Target, a bacterial 3-hydroxyanthranilate 3,4-dioxygenase: MRVINFRKKFDQFDELWSPRIIAQMNDNDFKLVRIKGEFEWHSHSDTDEVFIVLDGQLVLEMRAGAVTIGSGEMFVVSAGVEHRPVAEEECRLLLIEKQGTSNTGDQPGAGKGKVGIPA

Starting antibody Fv: VH: QVQLQQSGAELARPGASVKLSCKASGYTSTKNLIQWLKQRPGQGLEWIGAIVPLYGIIKFTQKFKDKATLTADKSSTTAYMQLSSLASEDSAVYYCARVGLTPNDPDYWGQGTTLTVSS VL: QAVVTQESALTTSPGETVTLTCRSSTGAVATGIVANWVQEKPDHLFTGLIGGTSNRFPGVPARFSGSLIGDKAALIITGAQTEDEAIYFCALTKKFVWVFGGGTKLTVL

A model of the two together, with the target as the first chain:
């Protein structure tokens, strides 16, 4: 067990939309990700997904309306709710979700998704 | 195959209150947004407000903030709207609508409830 | 307070492509604003067409599509049919608050 410094972990990669698994708790992964631009609409039928903004601003678009999440804020997307993450400028996130969850979700043809790279 | 069944026509006097209901048959969850709309004769739709039971979210257009109260009975899949301090301008057809969660989950509309406020 | 603006009326012919637009008084329809389209036919029959800006619901004819065009949301009917004569409402939503436009009356001659 070690203290995890988010800044130091982010310094290890530059790729956008490429989650890095930094810790696990029970059956959940803690993932760092750099985002910029728009992702595709997706949902996760078997897990909630926690979005914590560490730096920058995230917009989560959903069918019922979008939310804006700033640095130091979080939002939980419930299982089955379709959403699209959007960031105008680079945003650094901590994601928490069930192990093995792909960033493209459960959609047909989502086989190019990323589960995360151990860091 | 979700259907929204709204309560029957209401006749009320000025100053009274009325409680309208919207019952989903088939599948609906506490994650769905249930919205309410007003349509006066010869006019378009006016959004009153919405409730998302799971999140405890209740939103209103400013005009209706002190006029309408939204509730939901999670166990019976029924949403309610209470209108208070009724006046002639509250005479209208009122609709409930359920917003879907995913692309394959359409939005559904109730048949409308006619409210007549007369002296 | 936001106002959502739509064309009050449009006229088209069977087989033509027609575009209905939807704009917000508070700025561009862009990131953080989700557009929805609803059709009203006689006797107050409301049918959802498009959610999530571009998602056509199951059972809605393929000639209907939704997108962003410039700073507006758009409903495009490619090859309009006489049965498409109706009133079309746009709704823009942000932070679980919805604002409906005044509706566009589409006439198909």
């Amino acid at each position: 067990m070690r203290v995890i410094n988010f800044r130091k972990k982010f310094d290890q990669f530059d790729e956008l939309w490429s989650p890095r698994i930094i810790a696990q708790m029970n059956d959940n992964d803690f993932k760092l990700v750099r985002i910029k631009g728009e992702f595709e609409w997706h949902s996760h039928s078997d897990t909630d997904e926690v979005f914590i903004v560490l730096d920058g601003q995230l917009v989560l678009e959903m069918r019922a309306g979008a939310v804006t999440i700033g640095s130091g804020e979080m939002f939980v997307v419930s299982a089955g709710v379709e959403h699209r993450p959007v960031a105008e400028e680079e945003c650094r996130l901590l994601l928490i979700e069930k192990q093995g969850t792909s960033n493209t979700g459960d959609q047909p043809g989502a086989g190019k998704g990323k589960v995360g790279i151990p860091a | 195959q979700v259907q929204l069944q709204q309560s029957g026509a209401e006749l009320a006097r000025p100053g009274a209150s009325v409680k309208l209901s919207c019952k989903a048959s088939g599948y609906t969850s506490t994650k769905n947004l249930i919205q309410w709309l007003k349509q006066r004769p010869g006019q378009g739709l006016e959004w009153i407000g919405a409730i998302v039971p799971l999140y405890g979210i209740i939103k209103f257009t400013q005009k209706f903030k002190d006029k309408a109260t939204l509730t939901a009975d999670k166990s019976s899949t029924t949403a309610y709207m209470q209108l208070s301090s009724l006046a002639s301008e509250d005479s209208a057809v009122y609709y409930c609508a359920r917003v879907g969660l995913t692309p394959n989950d359409p939005d559904y509309w109730g048949q409308g409830t006619t409210l007549t406020v007369s002296s | 307070q936001a106002v959502v603006t739509q064309e009050s009326a449009l006229t088209t012919s069977p087989g033509e492509t027609v575009t209905l637009t939807c704009r917000s008084s508070t700025g561009a329809v862009a990131t953080g604003i989700v557009a929805n389209w609803v059709q009203e036919k006689p006797d107050h029959l409301f049918t959802g067409l498009i959610g999530g800006t571009s998602n056509r619901f199951p059972g809605v004819p393929a000639r209907f599509s939704g997108s962003l065009i410039g700073d507006k949301a758009a409903l495009i009917i490619t090859g309009a049919q006489t049965e498409d004569e109706a009133i079309y409402f746009c709704a823009l939503t942000k932070k679980f608050v919805w604002v409906f436009g005044g509706g566009t009356k589409l006439t198909v001659l």

The site centers on the target's Glu61–Val67 stretch, where Arg63 and Ala64 sit in a loop between strands, and on nearby Phe75–Glu82. Binder residues are marked HC (heavy chain) or LC (light chain); unmarked residues are the target's. Numbering is sequential along each chain. All structures and binding effects here are computed estimates that only experiments could confirm.

Problem: HC Asp107 in CDR-H3 forms a salt bridge with Arg63, and LC Phe57 in CDR-L2 packs against the same arginine. Which way would HC D107G + LC F57M move predicted binding?

Solution: Downward, with no reliable pose, so the starting antibody remains the working design. Removing both a countercharge and an aromatic ring may leave Arg63 poorly supported.

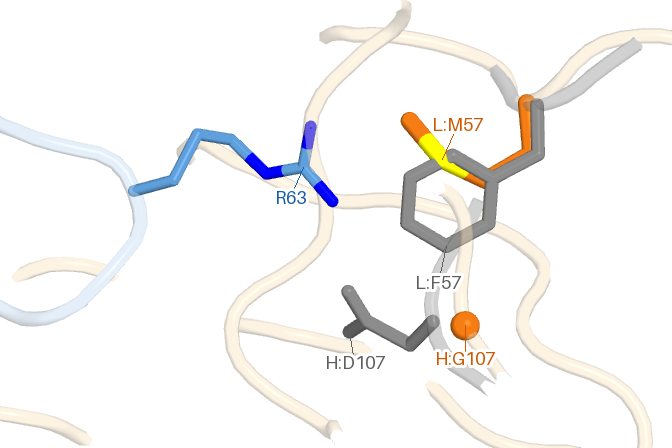
HC D107G + LC F57M near Arg63, overlaid on the earlier pose, with old side chains gray, new ones orange and target residues blue. These views use one predicted model apiece and draw its polar contacts as dashes; a bond that most other predictions lack is treated as absent in the text.

Problem: Alongside the HC Asp107 salt bridge, LC Gly52 grazes Trp41 and Arg63, and LC Lys94 grazes Ala66. Would HC D107N + LC G52R + LC K94L hurt binding?

Solution: Yes, it's predicted to hurt, and the placement is uncertain. Removing a negative charge and adding a positive one near Arg63 could be unfavorable, though no edit is isolated.

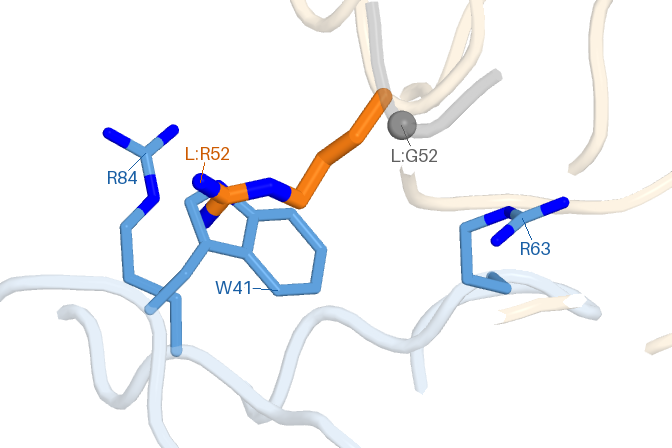
LC G52R with Trp41, Arg63 and Arg84, overlaid on the earlier pose.

Problem: LC Gly32 in CDR-L1 lightly touches Val59, Glu61 and Ala66. Is LC G32S a predicted upgrade?

Solution: No, it's a downgrade, without a dependable pose. Even serine may crowd this spot, or the loop may need glycine's backbone freedom.

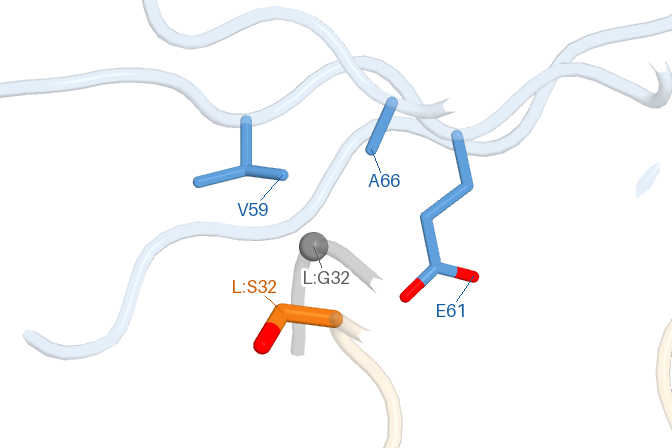
LC G32S with Val59, Glu61 and Ala66.

Problem: HC Leu54 brushes Ser78, HC Pro106 brushes Arg63, and LC Phe96 in CDR-L3 packs on Met62, Ala64 and Val67. Is predicted binding stronger or weaker with HC L54F + HC P106L + LC F96K?

Solution: Weaker, and no clear pose emerges. Charged lysine seems a poor substitute for a ring on this nonpolar patch, though the HC edits may contribute.

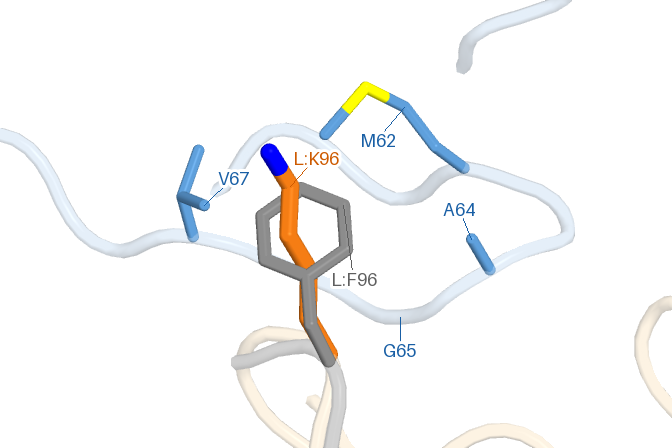
LC F96K with Met62, Ala64, Gly65 and Val67, overlaid on the earlier pose.

Problem: The backbone of HC Thr102 hydrogen-bonds to Arg63, which framework residue LC Gly51 just reaches. Where would HC T102R + LC G51E send predicted binding?

Solution: Downward, with the docking unresolved. Both edits add bulk and charge around Arg63, where room may be limited.

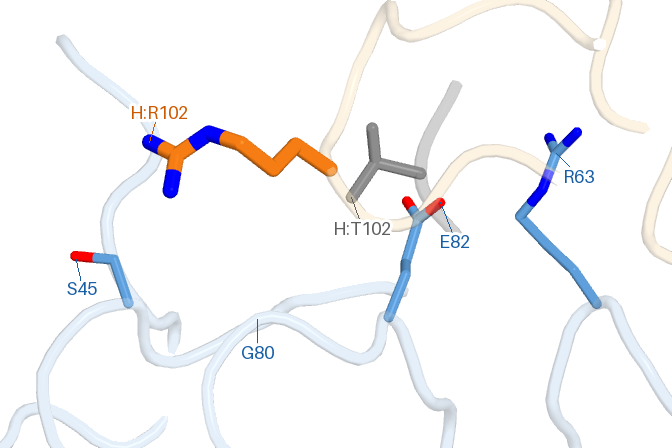
HC T102R with Ser45, Arg63, Gly80 and Glu82.

Problem: HC Leu33 in CDR-H1 rests on Ala64, and LC Thr31 in CDR-L1 on Val59 and Val86. Would HC L33Q + LC T31I harm binding?

Solution: Yes, harm is predicted, and the pose is unreliable. Polar glutamine may suit alanine's methyl group less well than leucine does, but this pair cannot assign blame.

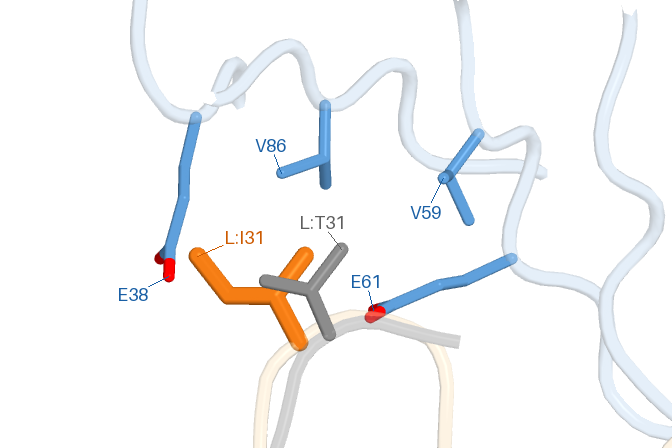
LC T31I with Glu38, Val59, Glu61 and Val86, overlaid on the earlier pose.

Problem: HC Val99 packs on Arg63, and LC Phe96 covers Met62, Ala64 and Val67. Does HC V99A + LC F96I improve on the working design?

Solution: No, it's a predicted downgrade, with no settled pose. Both side chains shrink while staying nonpolar, suggesting that size and shape matter too.

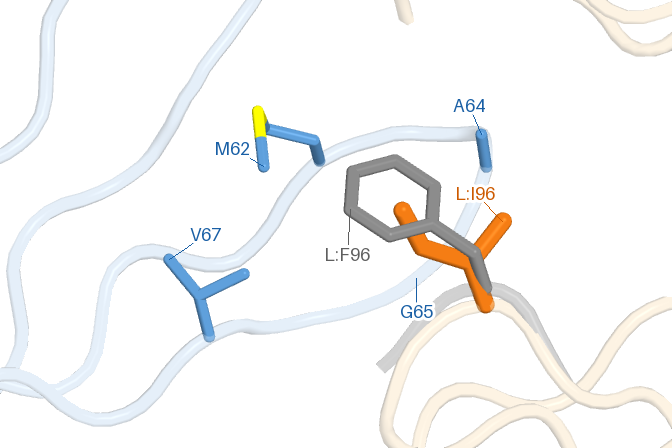
LC F96I with Met62, Ala64, Gly65 and Val67, overlaid on the earlier pose.

Problem: In CDR-L1, LC Thr31 touches Val59 and Val86, and LC Val34 touches Glu61. Pick the word for predicted binding with LC T31I + LC V34L: stronger or weaker?

Solution: Stronger, by a lot, and this becomes the working design. LC Ile31 keeps both valines and adds Glu88, while LC Leu34 extends to Gly65. Larger nonpolar side chains probably fill this surface better. Since LC T31I also appeared in a losing variant, it cannot be credited alone.

Elsewhere, HC Leu54 settles on Ser78, and HC Tyr55 packs on Phe75, trading a hydrogen bond to Ser78 for one to the Val76 backbone. Arg63 loses its HC Val99 packing and HC Asp107 salt bridge, so that bridge appears dispensable here.

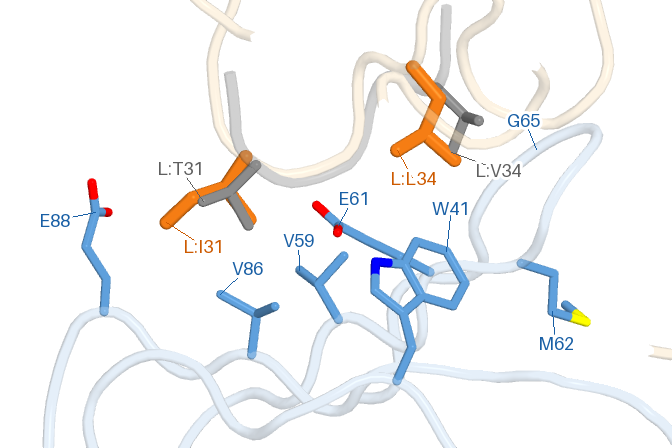
LC T31I + LC V34L with target residues including Val59, Glu61, Gly65, Val86 and Glu88.

Problem: HC Leu54 now packs on Ser78, LC Ser54 skims Trp41, and LC Phe57 lies against Arg63. In what direction would HC L54A + LC S54G + LC F57R move predicted binding?

Solution: Sharply downward, with no trustworthy pose. Trimming HC Leu54 may cost packing, and the new arginine may repel Arg63.

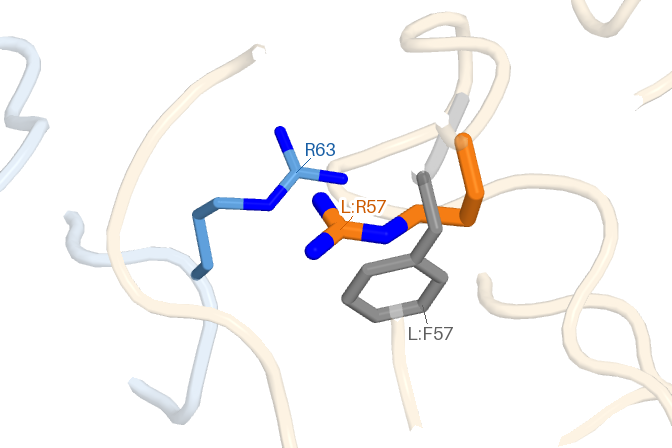
LC F57R with Arg63.

Problem: LC Leu34 packs on Glu61 and Gly65. Would LC L34D hurt binding?

Solution: Yes, it's predicted to hurt badly, leaving the placement uncertain. Aspartate likely gives up nonpolar packing while bringing a negative charge up to Glu61.

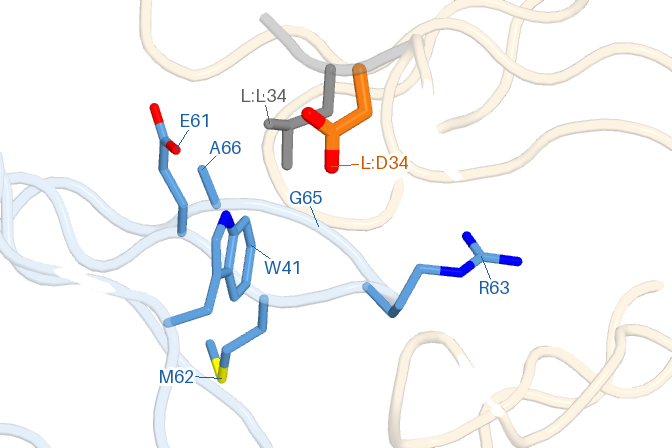
LC L34D with target residues including Glu61, Gly65 and Ala66.

Problem: HC Thr30 in CDR-H1 has no consistent target contact. Is HC T30D a predicted upgrade?

Solution: Yes, and it joins the working design. HC Asp30 makes no lasting contact either. LC Phe96 gains packing on Ala66 and HC Thr102 loses its backbone hydrogen bond to Arg63, but these shifts don't explain the gain.

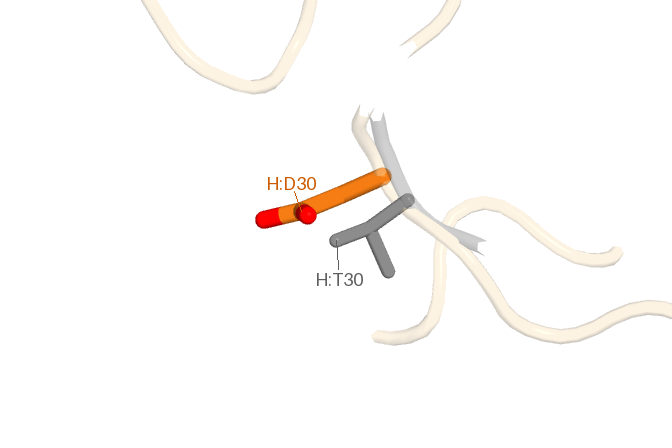
HC T30D, with no target residue close enough to draw.

Problem: HC Tyr55 in CDR-H2 packs on Phe75 and hydrogen-bonds to the Val76 and Ser78 backbones. HC Leu101 packs on Val81 and pairs backbones with Glu82. LC Trp98 both packs on Ala64 and bonds to its backbone. Is predicted binding stronger or weaker with HC Y55F + HC L101V + LC W98M?

Solution: Much weaker, with no convincing pose. These conservative-looking edits remove tyrosine's hydroxyl and tryptophan's ring NH, probably costing hydrogen bonds to the target backbone.

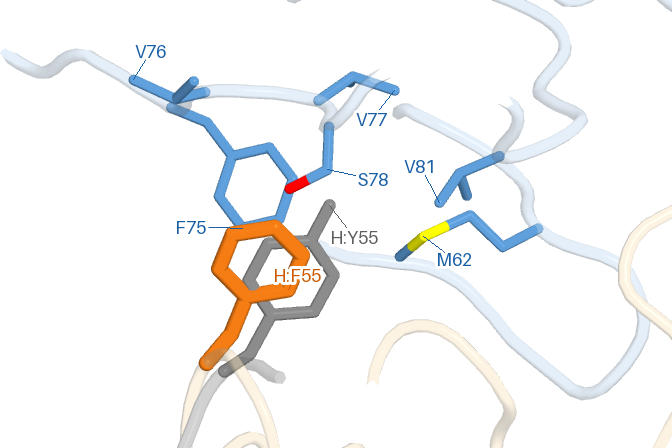
HC Y55F with target residues including Phe75, Val76 and Ser78.

Problem: HC Asn104 and LC Val29 lack steady target contacts, while LC Asn55 in CDR-L2 packs on Trp41 and hydrogen-bonds to Glu82. Which way would HC N104Y + LC V29L + LC N55L move predicted binding?

Solution: Upward, and all three carry forward. LC Leu55 gives up the hydrogen bond but packs on Trp41, Arg63 and Glu82. HC Tyr104 grazes Gln107 and Pro108, while LC Leu29 makes no steady contact. HC Pro103 gains packing on Gln107, and the LC Arg56 backbone bonds to Arg63. Leucine plausibly suits the tryptophan ring and the carbon stems of the charged residues, though its share is unknown.

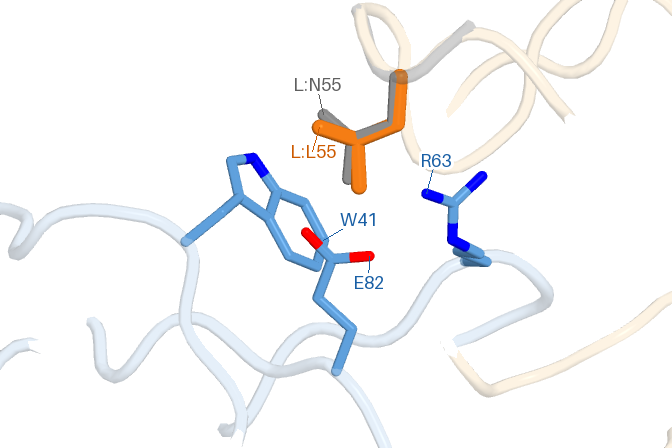
LC N55L with Trp41, Arg63 and Glu82.

Problem: HC Tyr55 engages Phe75, Val76 and Ser78, LC Asn36 bonds to the Arg63 backbone, and LC Leu55 sits on Trp41, Arg63 and Glu82. Would HC Y55L + LC N36D + LC L55I harm binding?

Solution: Yes, severely in the prediction, and the docking is unclear. Neither leucine nor charged aspartate can donate a side-chain hydrogen bond to a backbone carbonyl, which may be the cost.

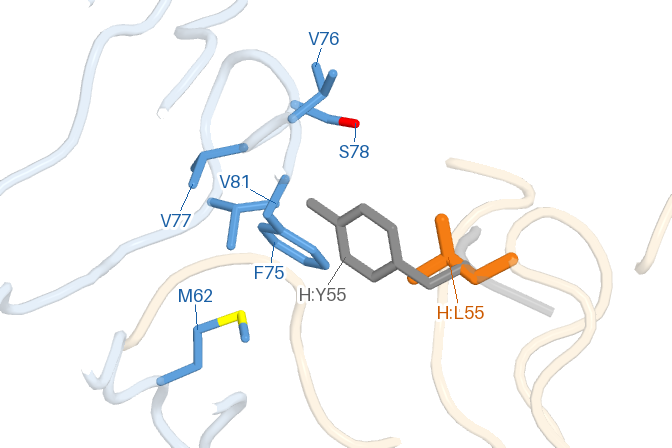
HC Y55L with target residues including Phe75, Val76 and Ser78, overlaid on the earlier pose.

Problem: HC Tyr55 holds those same contacts, LC Gly52 pairs backbones with Arg63, and LC Phe57 now only brushes Arg63. Is HC Y55P + LC G52N + LC F57W a predicted upgrade?

Solution: No, it's a large downgrade. LC Asn52 packs on Trp41 and Arg63 and bonds to the latter's backbone, and LC Trp57 packs on Arg63. However, HC Pro55 has no stable contact. Also lost are the HC Lys31 bond to the Ala79 backbone, HC Leu54 packing on Ser78 and LC Leu34 packing on Gly65. The gains around Arg63 apparently cannot offset these losses.

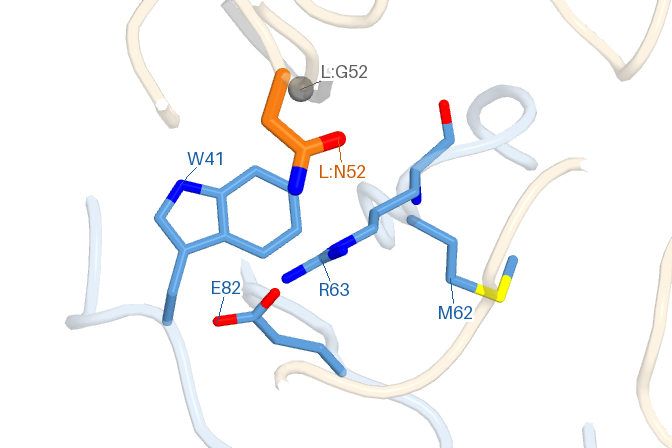
LC G52N with Trp41, Met62, Arg63 and Glu82.

The best design carries HC T30D + HC N104Y + LC V29L + LC T31I + LC V34L + LC N55L. It has a confidently modelled interface and is predicted to bind far better than the start.

Its sequence: VH: QVQLQQSGAELARPGASVKLSCKASGYTSDKNLIQWLKQRPGQGLEWIGAIVPLYGIIKFTQKFKDKATLTADKSSTTAYMQLSSLASEDSAVYYCARVGLTPYDPDYWGQGTTLTVSS VL: QAVVTQESALTTSPGETVTLTCRSSTGALAIGILANWVQEKPDHLFTGLIGGTSLRFPGVPARFSGSLIGDKAALIITGAQTEDEAIYFCALTKKFVWVFGGGTKLTVL

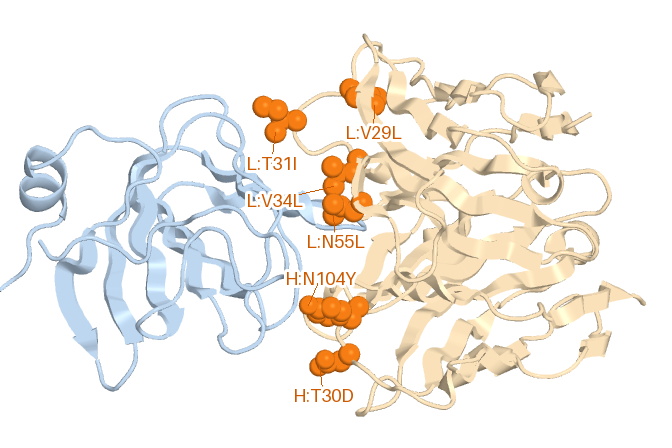
The final complex, with the target pale blue, the binder pale orange and side chains that differ from the start as orange spheres.

For this target, the predictions favor nonpolar packing combined with hydrogen bonds to the target backbone. The packing comes from LC Ile31 on Val59 and Val86, LC Leu34 on Glu61 and Gly65, LC Leu55 on Trp41, Arg63 and Glu82, LC Phe96 across Met62 and Ala64–Ala66, and HC Leu33 on Ala64. The hydrogen bonds come from HC Tyr55 to Val76 and Ser78, LC Trp98 and LC Thr93 to Ala64, LC Asn36 and the LC Gly52 backbone to Arg63, and the HC Leu101 backbone to Glu82.

The predictions also favor keeping LC Gly32 and HC Asp30, and avoiding aspartate at LC position 34. Variants that replace HC Tyr55 or LC Phe96, or put arginine near Arg63, all fare worse, though that evidence comes only from combined edits.